Substitutions in a minibinder against 6-carboxy-5,6,7,8-tetrahydropterin synthase

The binder covered two neighboring patches on 6-carboxy-5,6,7,8-tetrahydropterin synthase: a loop bearing an arginine between two aspartates, and a helical stretch where hydrophobic side chains sat among charged ones. All structures and outcomes here reflect a computed picture of the interface, and none was measured in a laboratory.

Target sequence: MYSVTKTYDHNLGLAATFRQPKALSHCCNPHGYPLSFKLTFSAHTLDRDNWVIDFGGLKPIKQWLVDNFDHRMILAEHDPFLADFQALYEKCGFTPILVLPFVGCEGFAKFVYDRVDTWLGDAMPLECDIRGLRLVSVEVREHGANSAIYYGENNG

Starting binder, 66 residues: SEKERVRKLLRKFYEKVNEKGISEELRKMYDEVEDLAKRALEGDDEELMKLLEKLLKKYLKIVEAQ

Structure prediction before any mutation:
């Protein structure tokens, strides 16, 4: 069994803005950080080049992260001000708000995990079936000190 | 089933090749097996699965003898 990590570090500049709509702390205010994303893959056996996965093949995932998190406002679907924010963004011609079931490192980790896991099964079905290639976890890190890790529902 | 038997042989082949380390000789076998495996298993092709099983049995004997 081998595990490898691919990190899209804070230097990539994927700064997302979000808020916890019901928090009693200052986190109820919109705030943001350049996020870091760490993907952990595992497999039982290696490929022809002695890799768990060829990281060069992850360009579609990097682009998807850019498309969703680069200078992006992200709000919870239950945010009481969601419609007000959306109206302002439409009026100003800003990139549409990304709406998720919940926001913050935990919500972002699940969102990224689900997308990467689906992509992996579609792009590399034989490797998943035969080599046991799988996405173990996604870690989303904000401003250095805090992170969340999502292991997926199947926790294999 | 034939498909599950083939999958077990394929996993065993990858394990044995990994134990030996991927040499240039084993890389050629690996590439041939992988190409056939993709066509047989992803296409659910029974004729190719029989060919794959035969190839895996041949190559496992070679790899295990090294």
């Amino acid at each position: 069994m081998y595990s490898v990590t691919k990190t899209y570090d804070h230097n990539l500049g994927l700064a997302a803005t979000f808020r916890q709509p019901k928090a009693l702390s200052h986190c109820c205010n919109p705030h943001g950080y350049p996020l870091s994303f760490k993907l952990t893959f595992s497999a039982h056996t290696l490929d022809r080049d002695n890799w768990v996965i060829d990281f060069g093949g992850l360009k579609p995932i990097k682009q998807w992260l850019v498309d969703n998190f680069d200078h992006r406002m992200i709000l919870a679907e239950h945010d009481p001000f969601l419609a007000d924010f959306q109206a302002l963004y439409e009026k100003c011609g800003f990139t549409p708000i990304l709406v998720l079931p919940f926001v913050g490192c935990e919500g972002f980790a699940k969102f990224v995990y689900d997308r990467v896991d689906t992509w992996l099964g579609d792009a590399m079905p034989l490797e998943c079936d035969i080599r046991g290639l799988r996405l173990v976890s996604v870690e989303v890190r904000e401003h250095g000190a805090n992170s969340a890790i999502y292991y997926g529902e199947n926790n294999g | 089933s034939e498909k599950e038997r083939v999958r077990k042989l394929l996993r065993k082949f990858y394990e044995k090749v990994n134990e030996k380390g991927i040499s240039e000789e084993l890389r050629k076998m690996y590439d041939e097996v992988e190409d056939l495996a993709k066509r047989a298993l992803e296409g659910d092709d029974e004729e190719l699965m029989k060919l794959l099983e035969k190839l895996l049995k041949k190559y496992l004997k070679i790899v295990e003898a090294q």

The target's loop contributed Thr45 to Asp49, and its helical stretch Pro125 to Arg131; all lower-numbered residues discussed below are the binder's. On the binder's first helix, Arg7, Leu10, Arg11 and Tyr14 gathered around Ile130, while Asn18 reached the target's loop. Ile22, between the helices, joined Arg27, Tyr30 and Asp31 of the second helix around Arg48, and Glu34 and Lys38 faced Glu127. Each new design was compared with the working design, the best up to that point.

L10I+R27K was predicted to weaken binding. Leu10 had rested against the target's Ile130, while Arg27 had formed a salt bridge with Asp49 and a hydrogen bond to the Arg48 backbone. Both substitutions were conservative, but the variant could not be placed reliably, so the contacts offered no explanation.

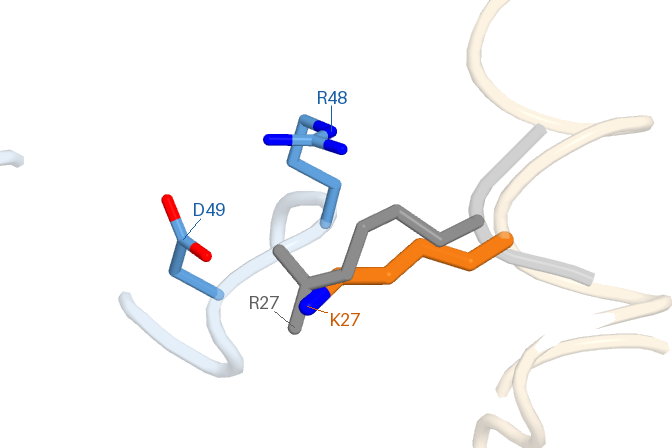
R27K beside the target's Arg48 and Asp49, with the old side chain gray, the new one orange and target residues blue. Each close-up shows one of several predicted models, with close polar atoms joined by dashes; a bond that most other predictions lack is treated as absent in the text.

R27I+E34D left predicted binding about the same. Ile27 still lay against the target's Arg48, giving up arginine's polar bonds but also removing a positive charge from beside another. Asp34 drew back from the like-charged Glu127 and only grazed Leu126. Losses and gains may have canceled, and the starting binder remained the working design.

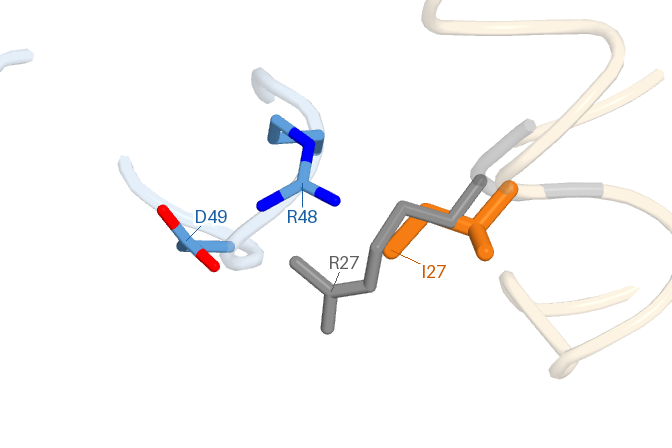
R27I with the target's Arg48 and Asp49.

K38Y+E42Y was predicted to strengthen binding and became the working design. Lys38 had touched the target's Leu126 and paired with Glu127; Tyr38 spread over Pro125, Leu126 and Glu127, hydrogen bonding to the glutamate. Glu42 had only skimmed Pro125 and Leu126, whereas Tyr42 settled against both and made hydrogen bonds to the Pro125 backbone and Asp129. Ala37 also came against Leu126. Tyrosine plausibly suited this patch by covering nonpolar surface while offering a hydroxyl to its polar rim.

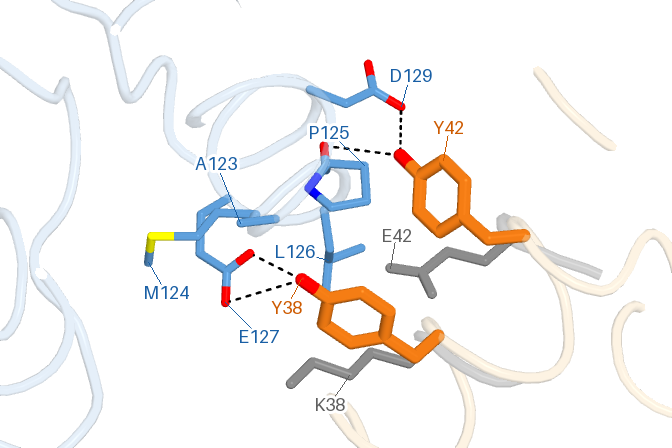
K38Y+E42Y with the target's Pro125, Leu126, Glu127 and Asp129.

With N18W+R27D, predicted binding weakened sharply. Asn18 had fitted against the target's Thr45 and Leu46, hydrogen bonding to the Leu46 backbone. Tryptophan may have been too bulky there, and Asp27 would have faced the negative Asp49, but no dependable complex emerged to support either idea.

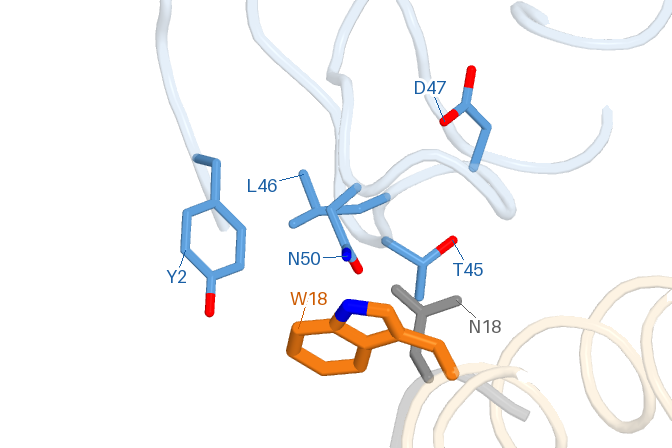
N18W with the target's Thr45, Leu46 and Asp47.

L10E+E34D was also predicted to weaken binding greatly, and the binder's placement was uncertain. Since E34D had been tolerated in another pairing, suspicion fell on Glu10, which put a charge where leucine had met the target's hydrophobic Ile130.

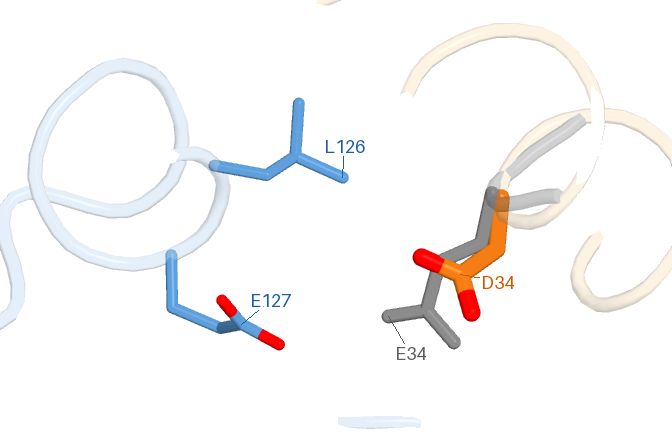
E34D near the target's Leu126 and Glu127, with the variant superimposed on the earlier design's pose.

Predicted binding was much weaker for L10A+N18S. Ala10 still touched the target's Ile130, though with less side chain to offer. Ser18 kept Thr45 but lost Leu46, backbone hydrogen bond included. Shortening both residues probably loosened the first helix's hold on both patches.

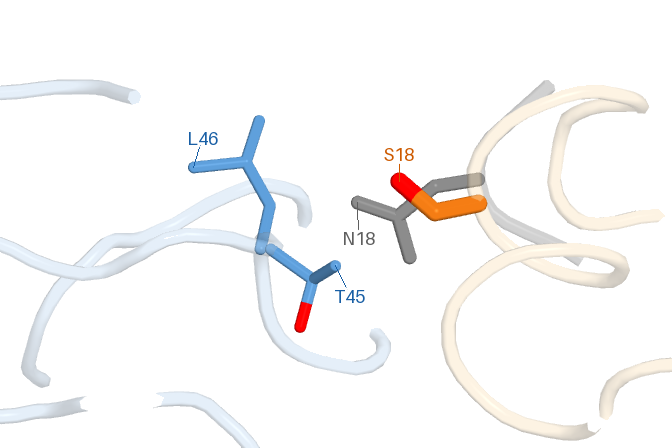
N18S with the target's Thr45 and Leu46.

Y14V+Y38M brought a large predicted weakening. Tyr14 had lain across the target's Ile130 and Arg131, and Tyr38 across Pro125 to Glu127. Valine has much less reach, and methionine lacks the hydroxyl that bonded to Glu127, but the modelled arrangement was too doubtful to show what was lost.

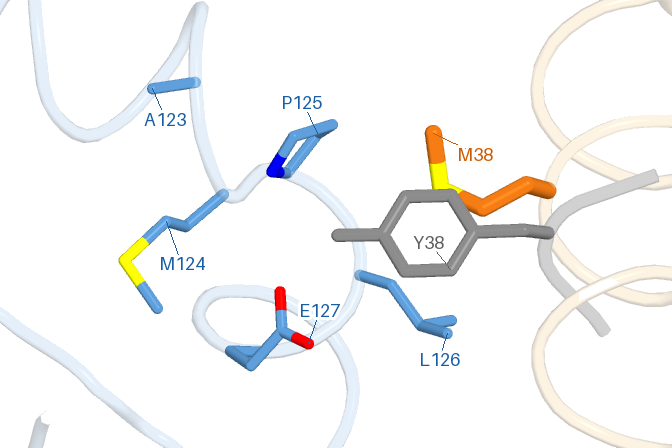
Y38M with the target's Pro125, Leu126 and Glu127.

R27N+A37M was predicted to weaken binding severely, and no trustworthy complex was obtained. Asn27 could not reproduce the salt bridge to the target's Asp49, but neither could the tolerated Ile27. Methionine may instead have crowded the spot where the small Ala37 met Leu126.

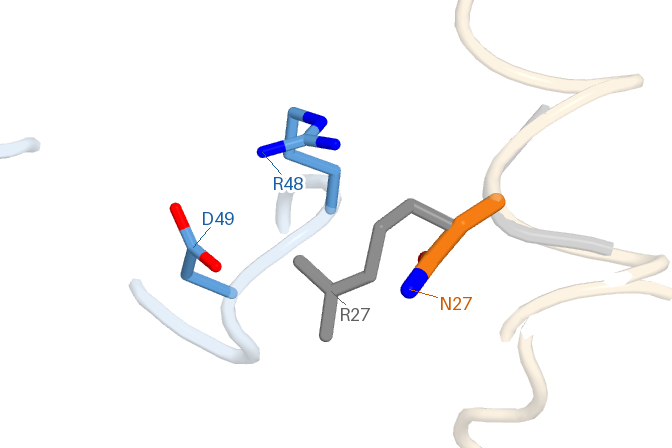
R27N near the target's Arg48 and Asp49, with the variant overlaid on the earlier design's pose.

R7K+I22Y strengthened predicted binding, and both substitutions were carried forward. Lys7 preserved arginine's contact with the target's Ile130 and its salt bridge to Asp129. Ile22 had touched only Arg48, while Tyr22 extended over Asp47 too and hydrogen bonded to the Leu46 backbone. Broader coverage of the loop was a plausible explanation, though neither substitution was tested alone.

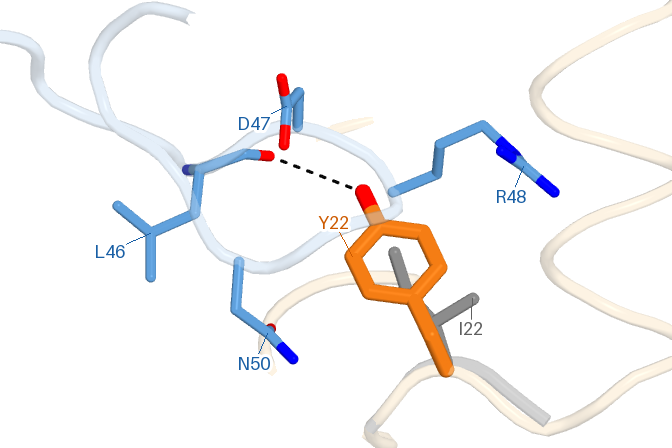
I22Y with the target's Leu46, Asp47 and Arg48.

Y22F+R27V was predicted to strengthen binding further and became the working design. Phe22 stayed against the target's Asp47 and Arg48 without the hydrogen bond to Leu46, suggesting that the ring mattered more than the hydroxyl. Val27 kept contact with Arg48, shedding both the Asp49 salt bridge and the nearby like charge. Nonpolar neighbors may suit Arg48, whose long side chain offers hydrocarbon surface while the binder's Asp31 answers its charge.

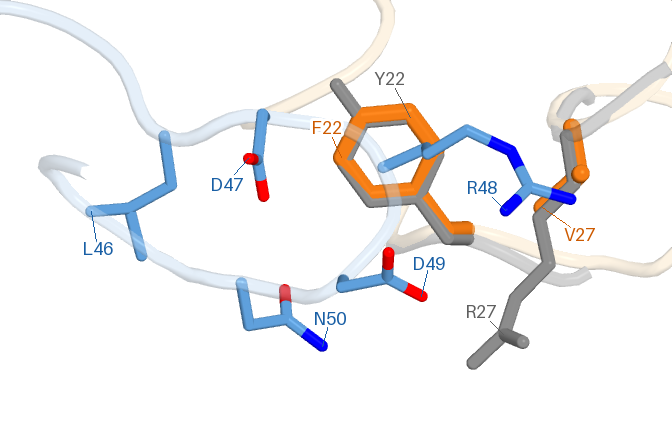
Y22F+R27V with the target's Leu46, Asp47, Arg48 and Asp49.

V6L+N18Q was predicted to weaken binding. Neither valine nor leucine at position 6 engaged the target consistently, and Gln18 retained asparagine's contacts with Thr45 and Leu46, including the hydrogen bond. Elsewhere, however, Arg11 lost its salt bridge to Asp129 and Ala37 left Leu126, perhaps because the binder sat a little differently.

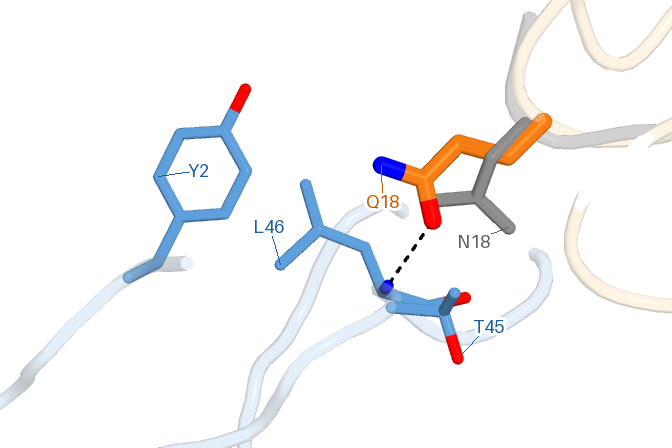
N18Q, from V6L+N18Q, with the target's Thr45 and Leu46.

For N18Q+A40G, the prediction was again weaker binding. Gln18 kept the same partners, and position 40 had no lasting target contact before or after. Tyr14 gained the target's Leu126, but Ala37 lost it, and Tyr42 lost its hydrogen bond to the Pro125 backbone. Glycine, a poor helix former, may have unsettled that end of the second helix.

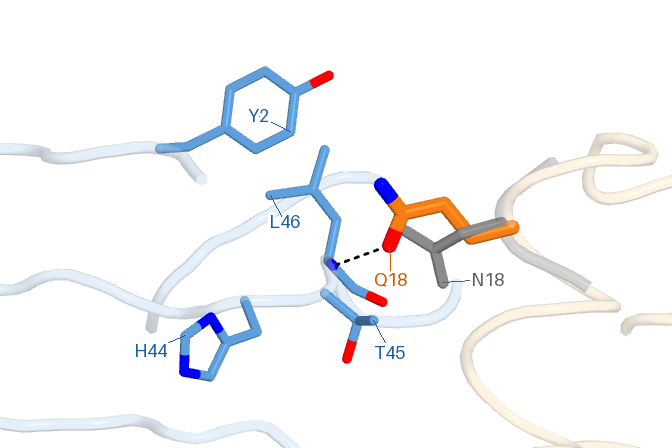
N18Q, from N18Q+A40G, with the target's Thr45 and Leu46.

N18Q+E34V likewise weakened predicted binding. Val34 traded glutamate's unfavorable proximity to the target's Glu127 for contact with Leu126, and Gln18 held on to the loop, so the contacts did not account for the result. Glutamine was common to three weaker designs, hinting that its extra length fitted poorly, although it always came with another substitution.

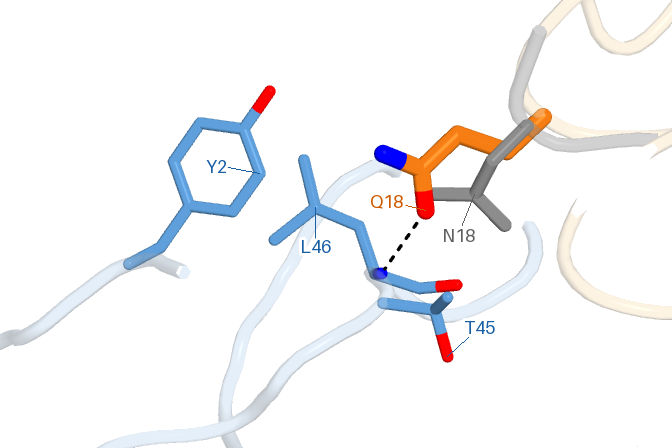
N18Q, from N18Q+E34V, with the target's Thr45 and Leu46.

R11I+N18I was predicted to weaken binding substantially. Ile11 still met the target's Ile130 but lost arginine's salt bridge and backbone hydrogen bond to Asp129. Ile18 touched Thr45 but no longer Leu46. Lys7 also lost some contact with Asp129, Tyr14 left Arg131, and Tyr30 left Asp47, as though removing these polar anchors had loosened the wider interface.

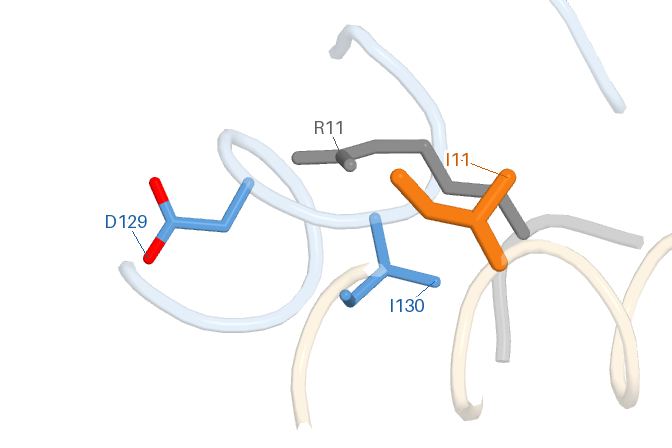
R11I with the target's Asp129 and Ile130.

A steep weakening of binding was predicted for R11H+Y38I. His11, shorter than arginine and mostly uncharged, lost the target's Asp129 and scarcely reached Ile130. Ile38 retained Leu126 but gave up Pro125 and Glu127, along with the hydrogen bond. A new contact between Glu34 and Leu126 evidently did not compensate.

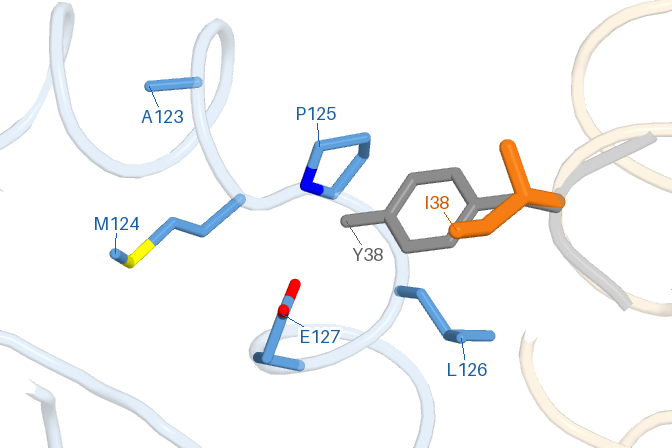
Y38I with the target's Pro125, Leu126 and Glu127.

Y14T+Y42H left predicted binding far weaker, with no reliable placement of the binder. Threonine was probably too short to span the target's Ile130 and Arg131 as Tyr14 had, and histidine may have been unable to bridge Pro125 and Asp129 as Tyr42 had.

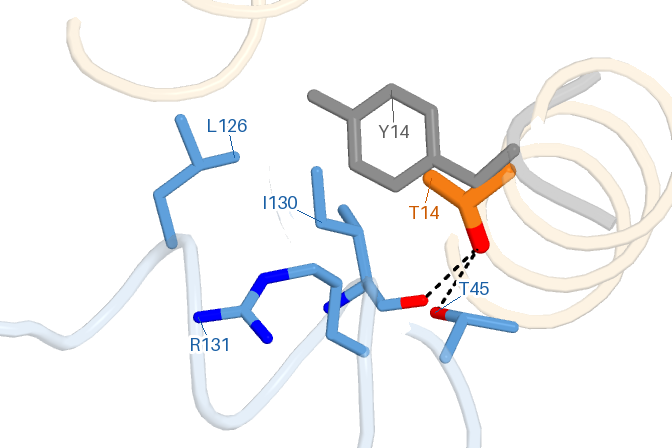
Y14T with the target's Ile130 and Arg131.

The best design overall was the one reached with Y22F+R27V, which differed from the start by R7K+I22F+R27V+K38Y+E42Y. Its interface was modelled with confidence, and it was predicted to bind far more strongly than the starting binder.

Final binder: SEKERVKKLLRKFYEKVNEKGFSEELVKMYDEVEDLAYRALYGDDEELMKLLEKLLKKYLKIVEAQ

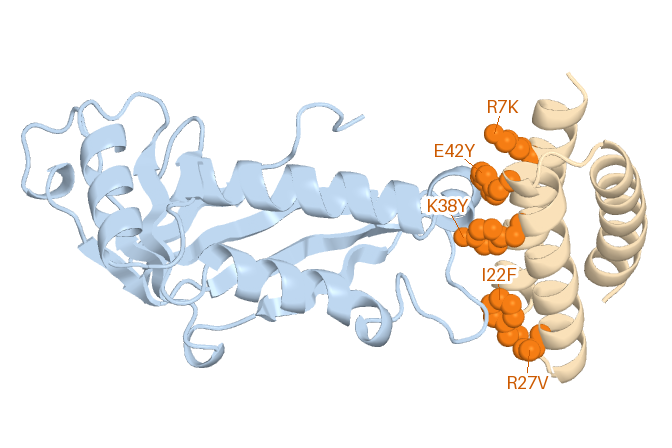
The whole final complex, with the target pale blue, the binder pale orange and side chains that differ from the start as orange spheres.

On the target's helical stretch, the predictions favored tyrosines at binder positions 38 and 42, covering Pro125 and Leu126 while hydrogen bonding to the neighboring acids, with a small residue at 37. Around Ile130 they favored Leu10 and Tyr14, with Arg11 and either lysine or arginine at 7 pairing with Asp129. On the target's loop they favored Asn18 bonded to the Leu46 backbone, an aromatic ring at 22 and a compact hydrophobic residue at 27, enclosing Arg48 together with Tyr30 and Asp31, which were never varied.

Since substitutions always came in pairs, these preferences remained inferences. The predictions argued against shrinking or charging position 10, replacing Arg11 or Asn18, and exchanging the tyrosines at 14, 38 and 42 for smaller side chains.